# Antibody mutations against a bacterial DUF86 protein

The target is a bacterial DUF86 domain-containing protein. Its site spans two helical stretches and their adjoining loops, including the C-terminal tail.

Target sequence: MDKNIVYLRHILLATGKINEYVNRGGRKLFDKDTAIQDALIKQIEIIGEATRKISEEFKKDYPGVPWKKMVGMRDKLVHDYMGVDLEAVWKTAVEDIPELKKLIEKVLENLTPGT

Starting antibody Fv: VH: DVQLQESGPSLVKPSQTLSLTCSVTGDTKFIAYFSWIRKFPGNRLEYMGYVRRSGGTSYNPSLKSRISITRDTSKNQYYLDLNSVTTEDTATYYCANASFKYWGQGTLVTVSA VL: DIVLTQSPATLSVTPGNSVSLSCRASQSVSNYLHWYQQKSHESPRLLIKYASESLSGIPSRFRGRGRGTRFRLSINSVETEDFGMYFCQQSNSLPLTFGGGTKLEIK

The two are predicted to dock like this:
Amino acid sequence: MDKNIVYLRHILLATGKINEYVNRGGRKLFDKDTAIQDALIKQIEIIGEATRKISEEFKKDYPGVPWKKMVGMRDKLVHDYMGVDLEAVWKTAVEDIPELKKLIEKVLENLTPGT
Amino acid sequence: DVQLQESGPSLVKPSQTLSLTCSVTGDTKFIAYFSWIRKFPGNRLEYMGYVRRSGGTSYNPSLKSRISITRDTSKNQYYLDLNSVTTEDTATYYCANASFKYWGQGTLVTVSA
Amino acid sequence: DIVLTQSPATLSVTPGNSVSLSCRASQSVSNYLHWYQQKSHESPRLLIKYASESLSGIPSRFRGRGRGTRFRLSINSVETEDFGMYFCQQSNSLPLTFGGGTKLEIK
């Protein structure tokens, strides 16, 4: 199996987990539950790590995918002195991740297996 | 949705180079391979090759000495060059994505003296 | 190259009847076999991918089956809009190859 496809599937899995955590109890639970906060941040880190491993040739095939944003996603959420920006974590999880999930699903669906 | 459209000459003389353009519009974020296929008189389809958006190519060995597929990603256009044509290259030429879900309308090219 | 042999070359049918089209591969293509319809003056239309998976919007009367070297496309209760050419195509090995087609025509 193409290694890029493996990393795309890792990204897709992480986006699904983010969706699941968001739907557990919405903003109210997120604000109160540090385990949920940490879980979302961890999944965002996983997306960045997997994206970093995708080849540059593959990324050039899909220039409309926000590869750089995906790699740097965690860095925008964590401040050196202030810790975690929880509003940014929540906005990333509810605003960016669903669209990313749909896009990665379409990329995977439109690849020609076996070539 | 994705739209592809072929353009180029409808008549080419033997020994010349056949050059066609595929123009791609719409939501192309998930499409990365652009193929050329031709249909001969008598309804035989032949896969010619592809170019990736990143520039990599793959050609049907039957055409490898004569074919070049290139791209201009800023224009979202993909080009077929077929050198040294003969009357046997008369066909309808299509561009398509790699899964062959999206096809252009096709363009008839006649090779005749 | 993998050769795909379609039969019959021409199939005449009265609308309302059912038909089955054959595609045979010169070597195994697993389930990497796809079916296309092409009507006069139109580009090919992908109907079935991976032997049996229908694309969205394809009428349920189109059904694909098979694996390895033998594949069939069934059309239950043929409608007048179904007449045209049908091609199989394999994606197991490069170069990608198409069958010679079956012409479905009104009897």
């Amino acid at each position: 199996m193409d290694k890029n496809i493996v990393y795309l599937r890792h990204i897709l899995l992480a986006t699904g987990k983010i969706n699941e955590y968001v739907n557990r109890g919405g903003r109210k639970l997120f604000d109160k539950d540090t385990a949920i906060q940490d879980a979302l941040i961890k999944q965002i880190e996983i997306i960045g790590e997997a994206t970093r491993k995708i080849s540059e040739e593959f990324k050039k095939d899909y220039p409309g995918v926000p590869w750089k944003k995906m790699v740097g996603m965690r860095d925008k959420l964590v401040h050196d002195y202030m810790g975690v920006d929880l509003e940014a974590v929540w906005k990333t999880a509810v605003e960016d991740i669903p669209e990313l999930k749909k896009l990665i699903e379409k990329v995977l669906e439109n690849l020609t297996p076996g070539t | 949705d994705v739209q592809l459209q072929e353009s180029g000459p409808s008549l080419v003389k033997p020994s010349q180079t056949l050059s066609l353009t595929c123009s791609v519009t719409g939501d192309t974020k998930f499409i990365a391979y652009f193929s050329w296929i031709r249909k001969f008189p008598g309804n035989r389809l032949e896969y010619m090759g592809y170019v990736r958006r990143s520039g990599g190519t793959s050609y049907n060995p039957s055409l490898k000495s004569r074919i070049s597929i290139t791209r201009d990603t800023s224009k979202n256009q993909y080009y077929l060059d077929l050198n040294s044509v003969t009357t046997e290259d008369t066909a309808t030429y299509y561009c398509a994505n790699a899964s062959f879900k999206y096809w252009g309308q096709g363009t008839l090219v006649t090779v005749s003296a | 190259d993998i050769v795909l042999t379609q039969s019959p070359a021409t199939l005449s049918v009265t609308p309302g009847n059912s038909v089955s089209l054959s595609c045979r591969a010169s070597q195994s293509v697993s389930n990497y076999l796809h079916w296309y319809q092409q009507k006069s003056h139109e580009s090919p239309r992908l109907l079935i991918k991976y032997a049996s998976e229908s694309l969205s919007g394809i009428p349920s009367r189109f059904r694909g089956r098979g694996r390895g070297t033998r594949f069939r496309l069934s059309i239950n209760s043929v409608e007048t809009e179904d007449f045209g050419m049908y091609f199989c195509q394999q994606s197991n090995s490069l170069p990608l190859t198409f069958g010679g087609g079956t012409k479905l025509e009104i009897k």

All structures here are modelled, and every binding outcome is a prediction drawn from them. Numbering is sequential along each chain. Antibody residues are marked heavy-chain or light-chain. Each trial mutates the working design, the best so far, which changes only when a variant is adopted.

## Trial 1

Heavy-chain Tyr33 has no steady contact, heavy-chain Ser99 grazes target Asn110 and Thr112, and light-chain Tyr50 rests on target Pro113. What follows from heavy-chain Y33K and S99A with light-chain Y50S?

Prediction: Improvement, and all three are adopted. Heavy-chain Ala99 hydrogen-bonds to target Thr112 through its backbone. Light-chain Ser50 only brushes Pro113, but light-chain His34 and Ser91 now engage it. A better-seated tail may outweigh the salt bridge lost at target Glu57.

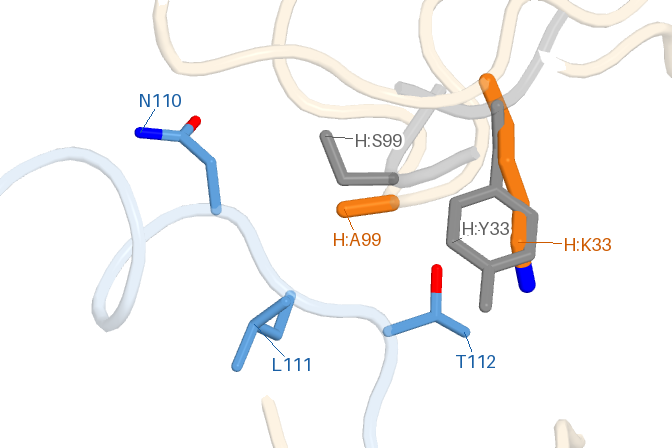
Heavy-chain S99A and Y33K with target Asn110, Leu111 and Thr112 (old side chains gray, new orange, target blue). Here and below, any dashes link polar atoms that lie close in one sampled model; a bond that most other predictions lack is treated as absent in the text.

## Trial 2

Heavy-chain Lys29 lies against target Gly64 and Leu103, and heavy-chain Phe30 against Lys106, Val107 and Asn110. Light-chain Asn92 grazes target Thr115. Where does the variant with heavy-chain K29I and F30Y plus light-chain N92T stand?

Prediction: Far behind the working design. Heavy-chain Ile29 loses Leu103, while the other new residues keep their partners. That small difference hardly explains the drop.

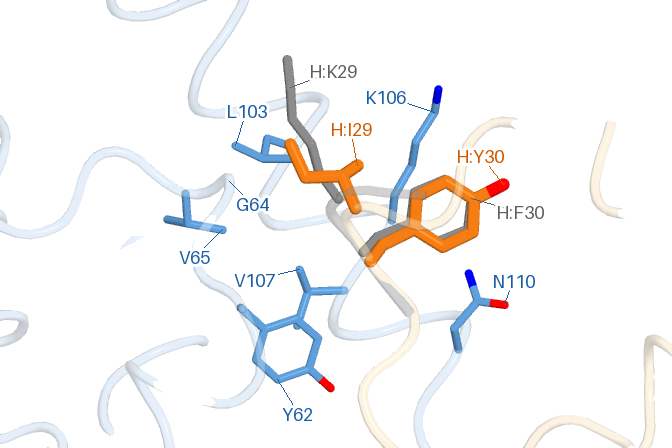
Heavy-chain F30Y and K29I with target Gly64, Leu103 and Val107.

## Trial 3

Heavy-chain Ile31 skims target Asp61 and Tyr62, heavy-chain Ala98 bonds to Thr112, and heavy-chain Lys101 skims Glu109 and Asn110. Do heavy-chain F30R, I31Y, A98N and K101L tighten or loosen the complex?

Prediction: They loosen it greatly, leaving no reliable pose. Arginine may be a poor substitute for a ring against target Val107, though any of the four could be responsible.

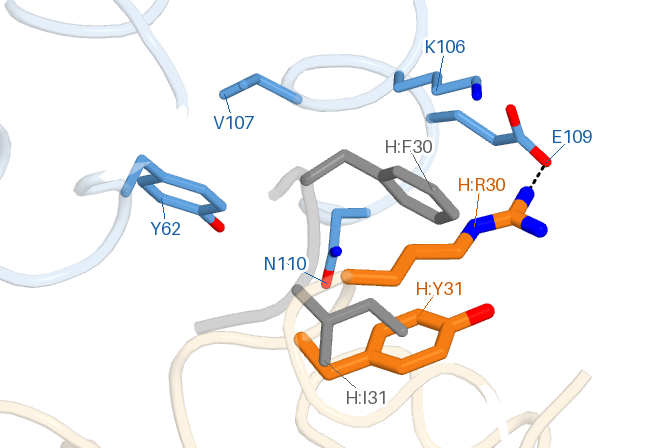
Heavy-chain F30R and I31Y with target Tyr62, Lys106 and Val107.

## Trial 4

Does heavy-chain K29I alone, replacing the lysine against target Gly64 and Leu103, improve binding?

Prediction: No, it makes binding much worse. Isoleucine keeps both partners, although light-chain Lys49 loses a hydrogen bond to target Glu109. Perhaps a β-branched residue strains this loop, CDR-H1, as currently built.

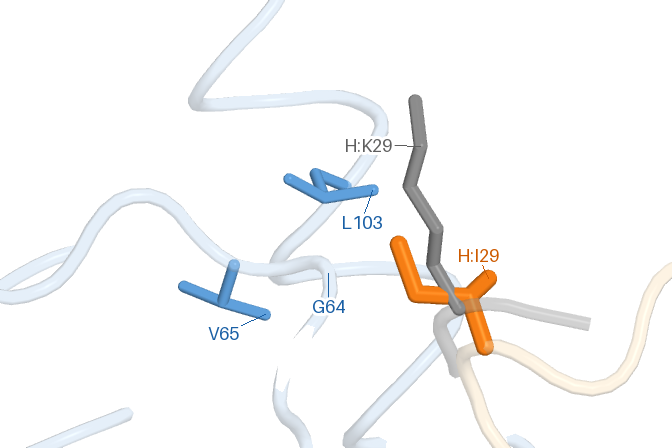
Heavy-chain K29I with target Gly64, Val65 and Leu103.

## Trial 5

Heavy-chain Lys29 and Phe30 cover the target's Leu103–Val107 patch, with heavy-chain Lys101 grazing Glu109. How do heavy-chain K29I, F30R and K101L alter the interaction?

Prediction: It is greatly diminished, and the placement becomes uncertain. K29I is already costly alone, so the others' share is unknown.

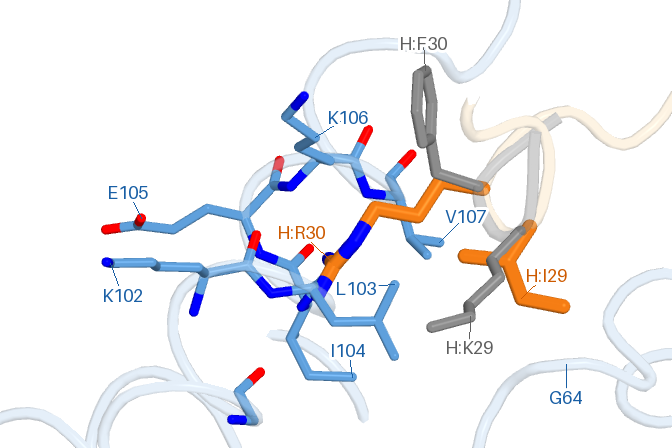
Heavy-chain K29I and F30R, overlaid on the earlier pose, with target Leu103, Lys106 and Val107.

## Trial 6

Heavy-chain Ala99 bonds to target Thr112. Light-chain Tyr32 covers target Pro113 and Gly114, and light-chain Ser91 hydrogen-bonds to the backbone of Pro113 and Thr115. What is the consequence of heavy-chain A99R with light-chain Y32L and S91L?

Prediction: A steep decline. The arginine gains hydrogen bonds to target Glu109 and Asn110, but both leucines merely lean on Pro113. Losing the serine's bonds probably loosens the tail.

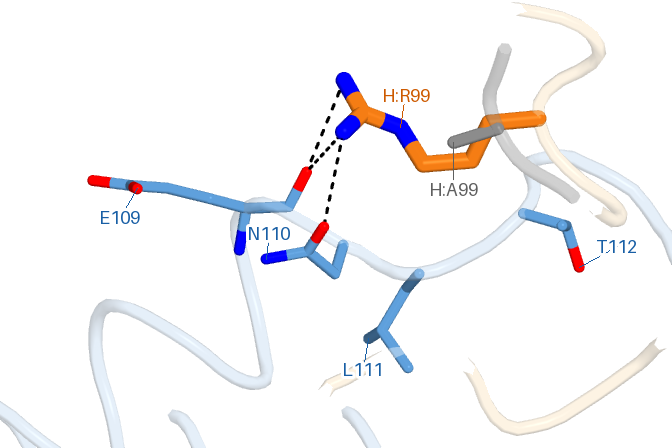
Heavy-chain A99R with target Glu109, Asn110 and Thr112.

## Trial 7

Heavy-chain Ser54 hydrogen-bonds to target Asp61, heavy-chain Ile31 and Tyr102 make glancing contacts, and light-chain Tyr32 covers Pro113 and Gly114. Where do heavy-chain I31S, S54R and Y102M with light-chain Y32F leave the variant?

Prediction: Behind the working design. Heavy-chain Arg54 forms salt bridges with target Glu57 and Asp61, but heavy-chain Arg52 and Arg53 lose some packing. Another arginine may crowd this loop despite the matching charge.

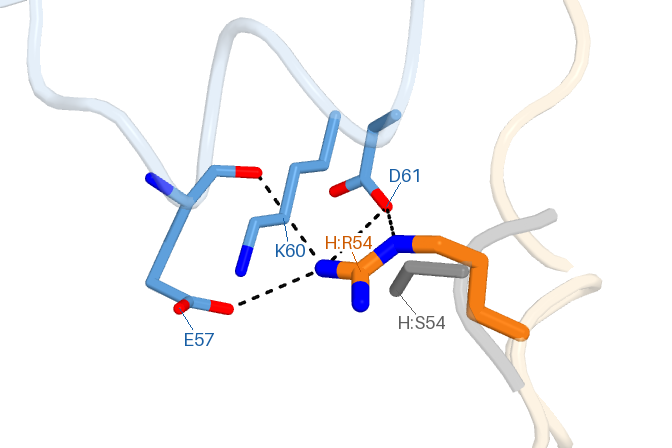
Heavy-chain S54R with target Glu57, Lys60 and Asp61.

## Trial 8

Heavy-chain Phe30 sits on target Val107 and heavy-chain Arg52 pairs with Asp61, while light-chain Tyr32 and, faintly, Leu96 meet the tail. Do heavy-chain F30G and R52I with light-chain Y32T and L96R tighten or loosen the complex?

Prediction: They loosen it severely, and no dependable pose emerges. Removing two rings and a salt bridge probably weakens several anchors at once.

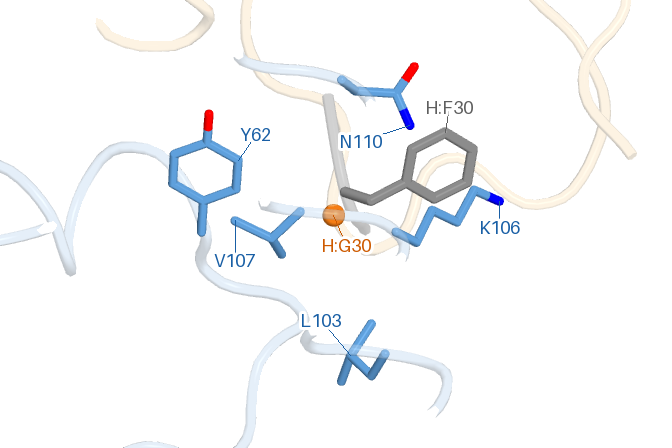
Heavy-chain F30G with target Lys106, Val107 and Asn110.

## Trial 9

Heavy-chain Ala32 nestles against target Asp61 and Tyr62, heavy-chain Phe30 against Val107, and light-chain Tyr32 against Pro113. Do heavy-chain F30L and A32S with light-chain Y32N improve binding?

Prediction: No, binding is far worse and the pose unresolved. Smaller or more polar side chains may cover these surfaces poorly.

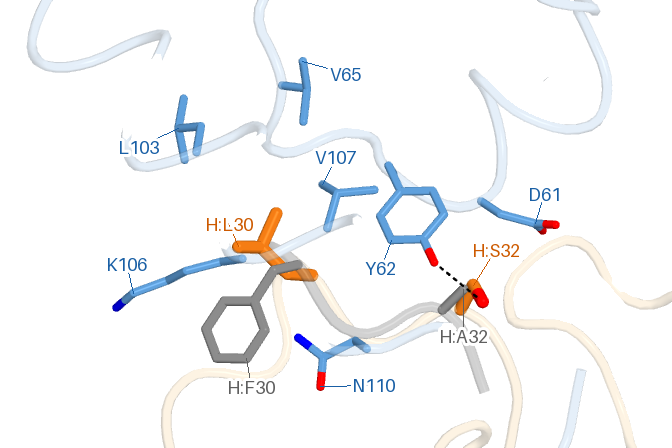
Heavy-chain F30L and A32S with target Asp61, Tyr62 and Val107.

## Trial 10

Heavy-chain Arg53 lies along target Asp61 and Pro63. Heavy-chain Asn97 grazes target Asn110, and light-chain Ser93 and Leu96 graze Thr115. How do heavy-chain R53T and N97D with light-chain S93M and L96I alter the interaction?

Prediction: It is sharply diminished. The threonine loses Pro63 and scarcely reaches Asp61, while the other new residues stay peripheral. Shorter reach and less positive charge plausibly both hurt.

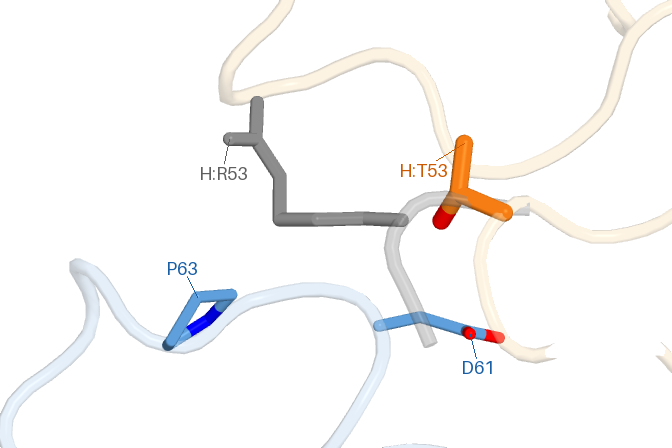
Heavy-chain R53T with target Asp61 and Pro63.

## Trial 11

Heavy-chain Lys29 touches target Gly64 and Leu103, heavy-chain Phe34 has no steady partner, and light-chain Ser50 brushes Pro113. What follows from heavy-chain K29I and F34I with light-chain S50Y?

Prediction: A large decline, with no trustworthy pose. The added mutations evidently fail to rescue K29I.

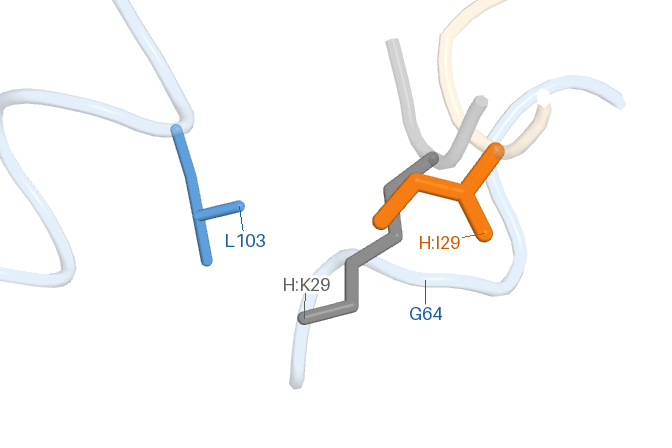
Heavy-chain K29I with target Gly64 and Leu103.

## Trial 12

Heavy-chain K29G removes the side chain lying against target Gly64 and Leu103. Where does this variant stand?

Prediction: Ahead, and it becomes the working design. The glycine makes a backbone-to-backbone hydrogen bond with Gly64. Heavy-chain Phe30 leaves target Asn110 and gains Gly64, Val65 and Leu103. Glycine's small size and flexibility probably let the ring settle into this hydrophobic patch.

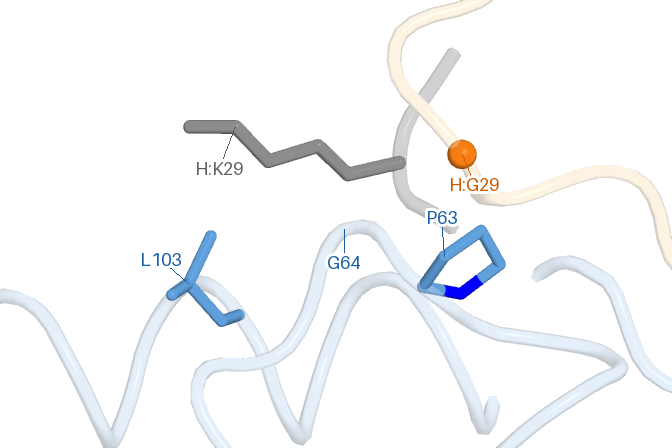
Heavy-chain K29G with target Pro63, Gly64 and Leu103.

## Trial 13

Heavy-chain Gly29 and Phe30 hold that patch, heavy-chain Ala32 meets target Asp61 and Tyr62, and light-chain Leu96 has no steady contact. Do heavy-chain G29R, F30R and A32G with light-chain L96F tighten or loosen the complex?

Prediction: They loosen it drastically, leaving no credible placement. Two arginines likely suit a nonpolar patch beside target Lys106 poorly.

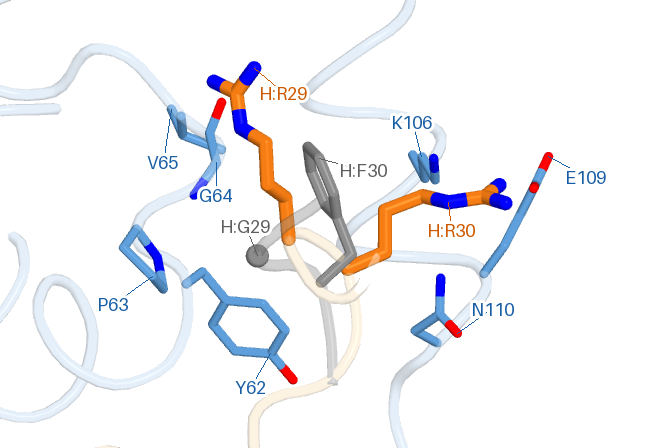
Heavy-chain F30R and G29R, overlaid on the earlier pose, with target Gly64, Val65 and Lys106.

## Trial 14

Heavy-chain Phe30 fills the patch, heavy-chain Arg53 grips target Asp61 and Pro63, and heavy-chain Ala98 and Tyr102 skim Thr112 and Asn110, respectively. Do heavy-chain F30V, R53W, A98V and Y102E improve binding?

Prediction: No, it worsens greatly, and the model settles on no pose. Losing the phenylalanine and arginine together is a plausible cause.

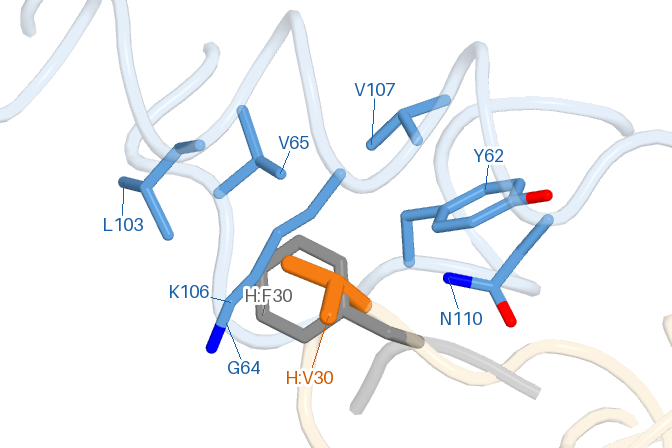
Heavy-chain F30V with target Val65, Leu103 and Val107.

## Trial 15

Heavy-chain Gly29 bonds to target Gly64, heavy-chain Phe30 fills the adjacent patch, and heavy-chain Ser58 has no steady contact. How do heavy-chain G29I, F30Y and S58Y alter the interaction?

Prediction: It is strongly diminished. The backbone bond disappears and isoleucine occupies Gly64 and Leu103, while the neighbouring ring retreats toward target Asn110. This apparently undoes the gain from K29G.

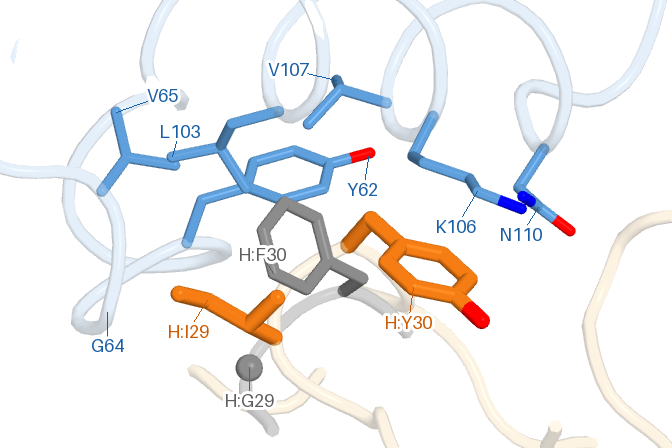
Heavy-chain F30Y and G29I with target Gly64, Leu103 and Asn110.

## Trial 16

Heavy-chain Phe34 has no steady partner, while light-chain Ser50 and Asn92 brush target Pro113 and Thr115, respectively. What follows from heavy-chain F34I with light-chain S50R and N92T?

Prediction: Improvement, and all three carry forward. Their own contacts stay minimal, but heavy-chain Arg52, Ser54 and Ala99 gain packing on target Asp61, Glu57 and Asn110, respectively. The benefit may be indirect.

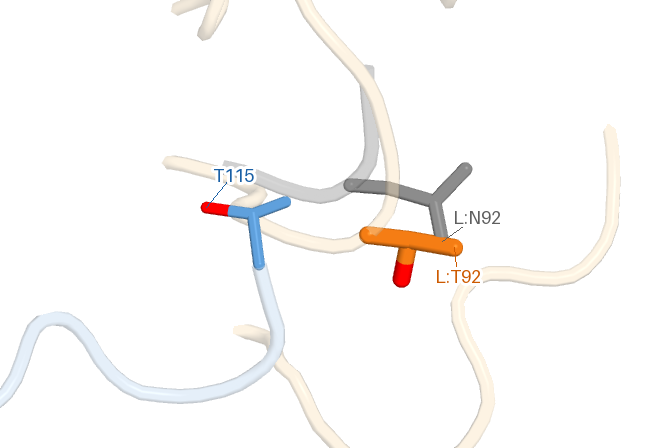
Light-chain N92T with target Thr115.

## Trial 17

Heavy-chain Thr28 grazes target Gly64 and Lys106. Light-chain Tyr32 covers target Pro113 and Gly114, and light-chain Ser91 bonds to the tail's backbone. Where do heavy-chain T28V and light-chain Y32F and S91Y leave the variant?

Prediction: Far behind. Both new rings pack only on Pro113, and the serine's bonds vanish. As in trial 6, bulk seems a poor replacement for them.

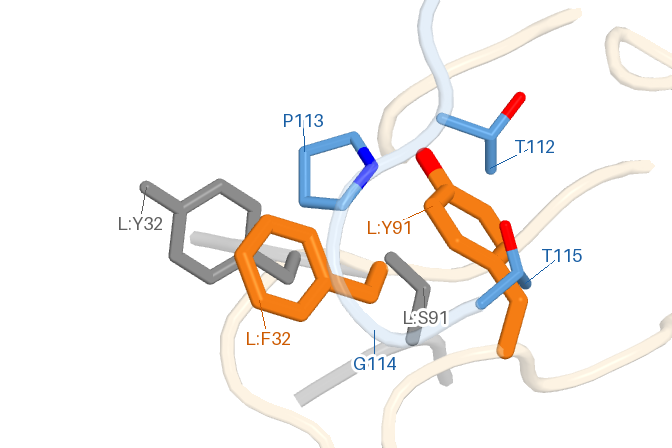
Light-chain S91Y and Y32F with target Pro113, Gly114 and Thr115.

## Trial 18

Heavy-chain Gly29 and Phe30 hold the target's Gly64 and Leu103 patch, heavy-chain Ile31 grazes Asp61, and heavy-chain Ser58 lacks a steady partner. Do heavy-chain G29I, F30Y, I31G and S58Y tighten or loosen the complex?

Prediction: They tighten it, and all four are adopted. Heavy-chain Ile29 now packs on target Tyr62, Lys106 and Asn110, its backbone bonding to Asn110, while heavy-chain Tyr30 keeps only glancing contacts. Heavy-chain Asp27 pairs with Lys106, and heavy-chain Asn97 bonds to Asn110. I31G may let the loop rearrange, but trial 15 also lacked trial 16's mutations, so the glycine's role is not isolated.

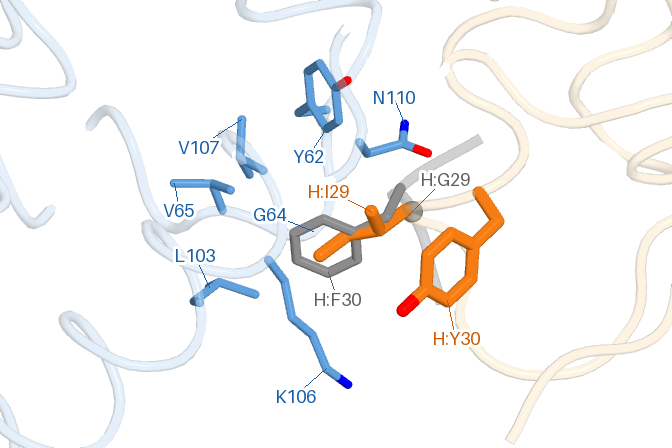
Heavy-chain G29I and F30Y with target Tyr62, Lys106 and Asn110.

## What the target wants

The best design combines trials 1, 12, 16 and 18. It is predicted to bind far better than the start, with a confidently modelled interface.

Final sequence: VH: DVQLQESGPSLVKPSQTLSLTCSVTGDTIYGAKISWIRKFPGNRLEYMGYVRRSGGTYYNPSLKSRISITRDTSKNQYYLDLNSVTTEDTATYYCANAAFKYWGQGTLVTVSA VL: DIVLTQSPATLSVTPGNSVSLSCRASQSVSNYLHWYQQKSHESPRLLIKRASESLSGIPSRFRGRGRGTRFRLSINSVETEDFGMYFCQQSTSLPLTFGGGTKLEIK

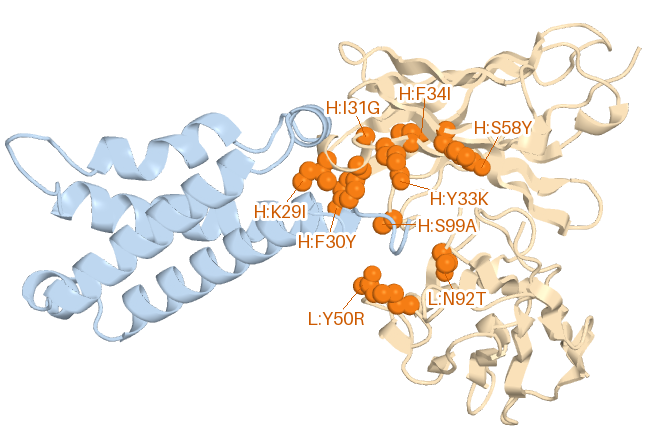
The final complex, target pale blue and antibody pale orange, with side chains that differ from the start as orange spheres.

Around target Asp61, the predictions favor heavy-chain Arg52 and Arg53 for charge and reach, Ser54 for hydrogen bonding, and a compact Ala32. Along the target's tail, they favor light-chain Ser91 for backbone bonds and Tyr32 over Pro113, supported by heavy-chain Lys33, Asn97, Ala98 and Ala99 around Asn110 and Thr112.

Near target Lys106, they favor a hydrophobic side chain next to or near a glycine: heavy-chain Phe30 with Gly29, or Ile29 with Gly31 and a salt bridge from Asp27. They disfavor heavy-chain Ile29 while Ile31 remains. Non-aromatic residues at heavy-chain position 30, bulk at light-chain position 91 and extra arginines at heavy-chain positions 54 or 99 also look best avoided, though each is tested only alongside other mutations.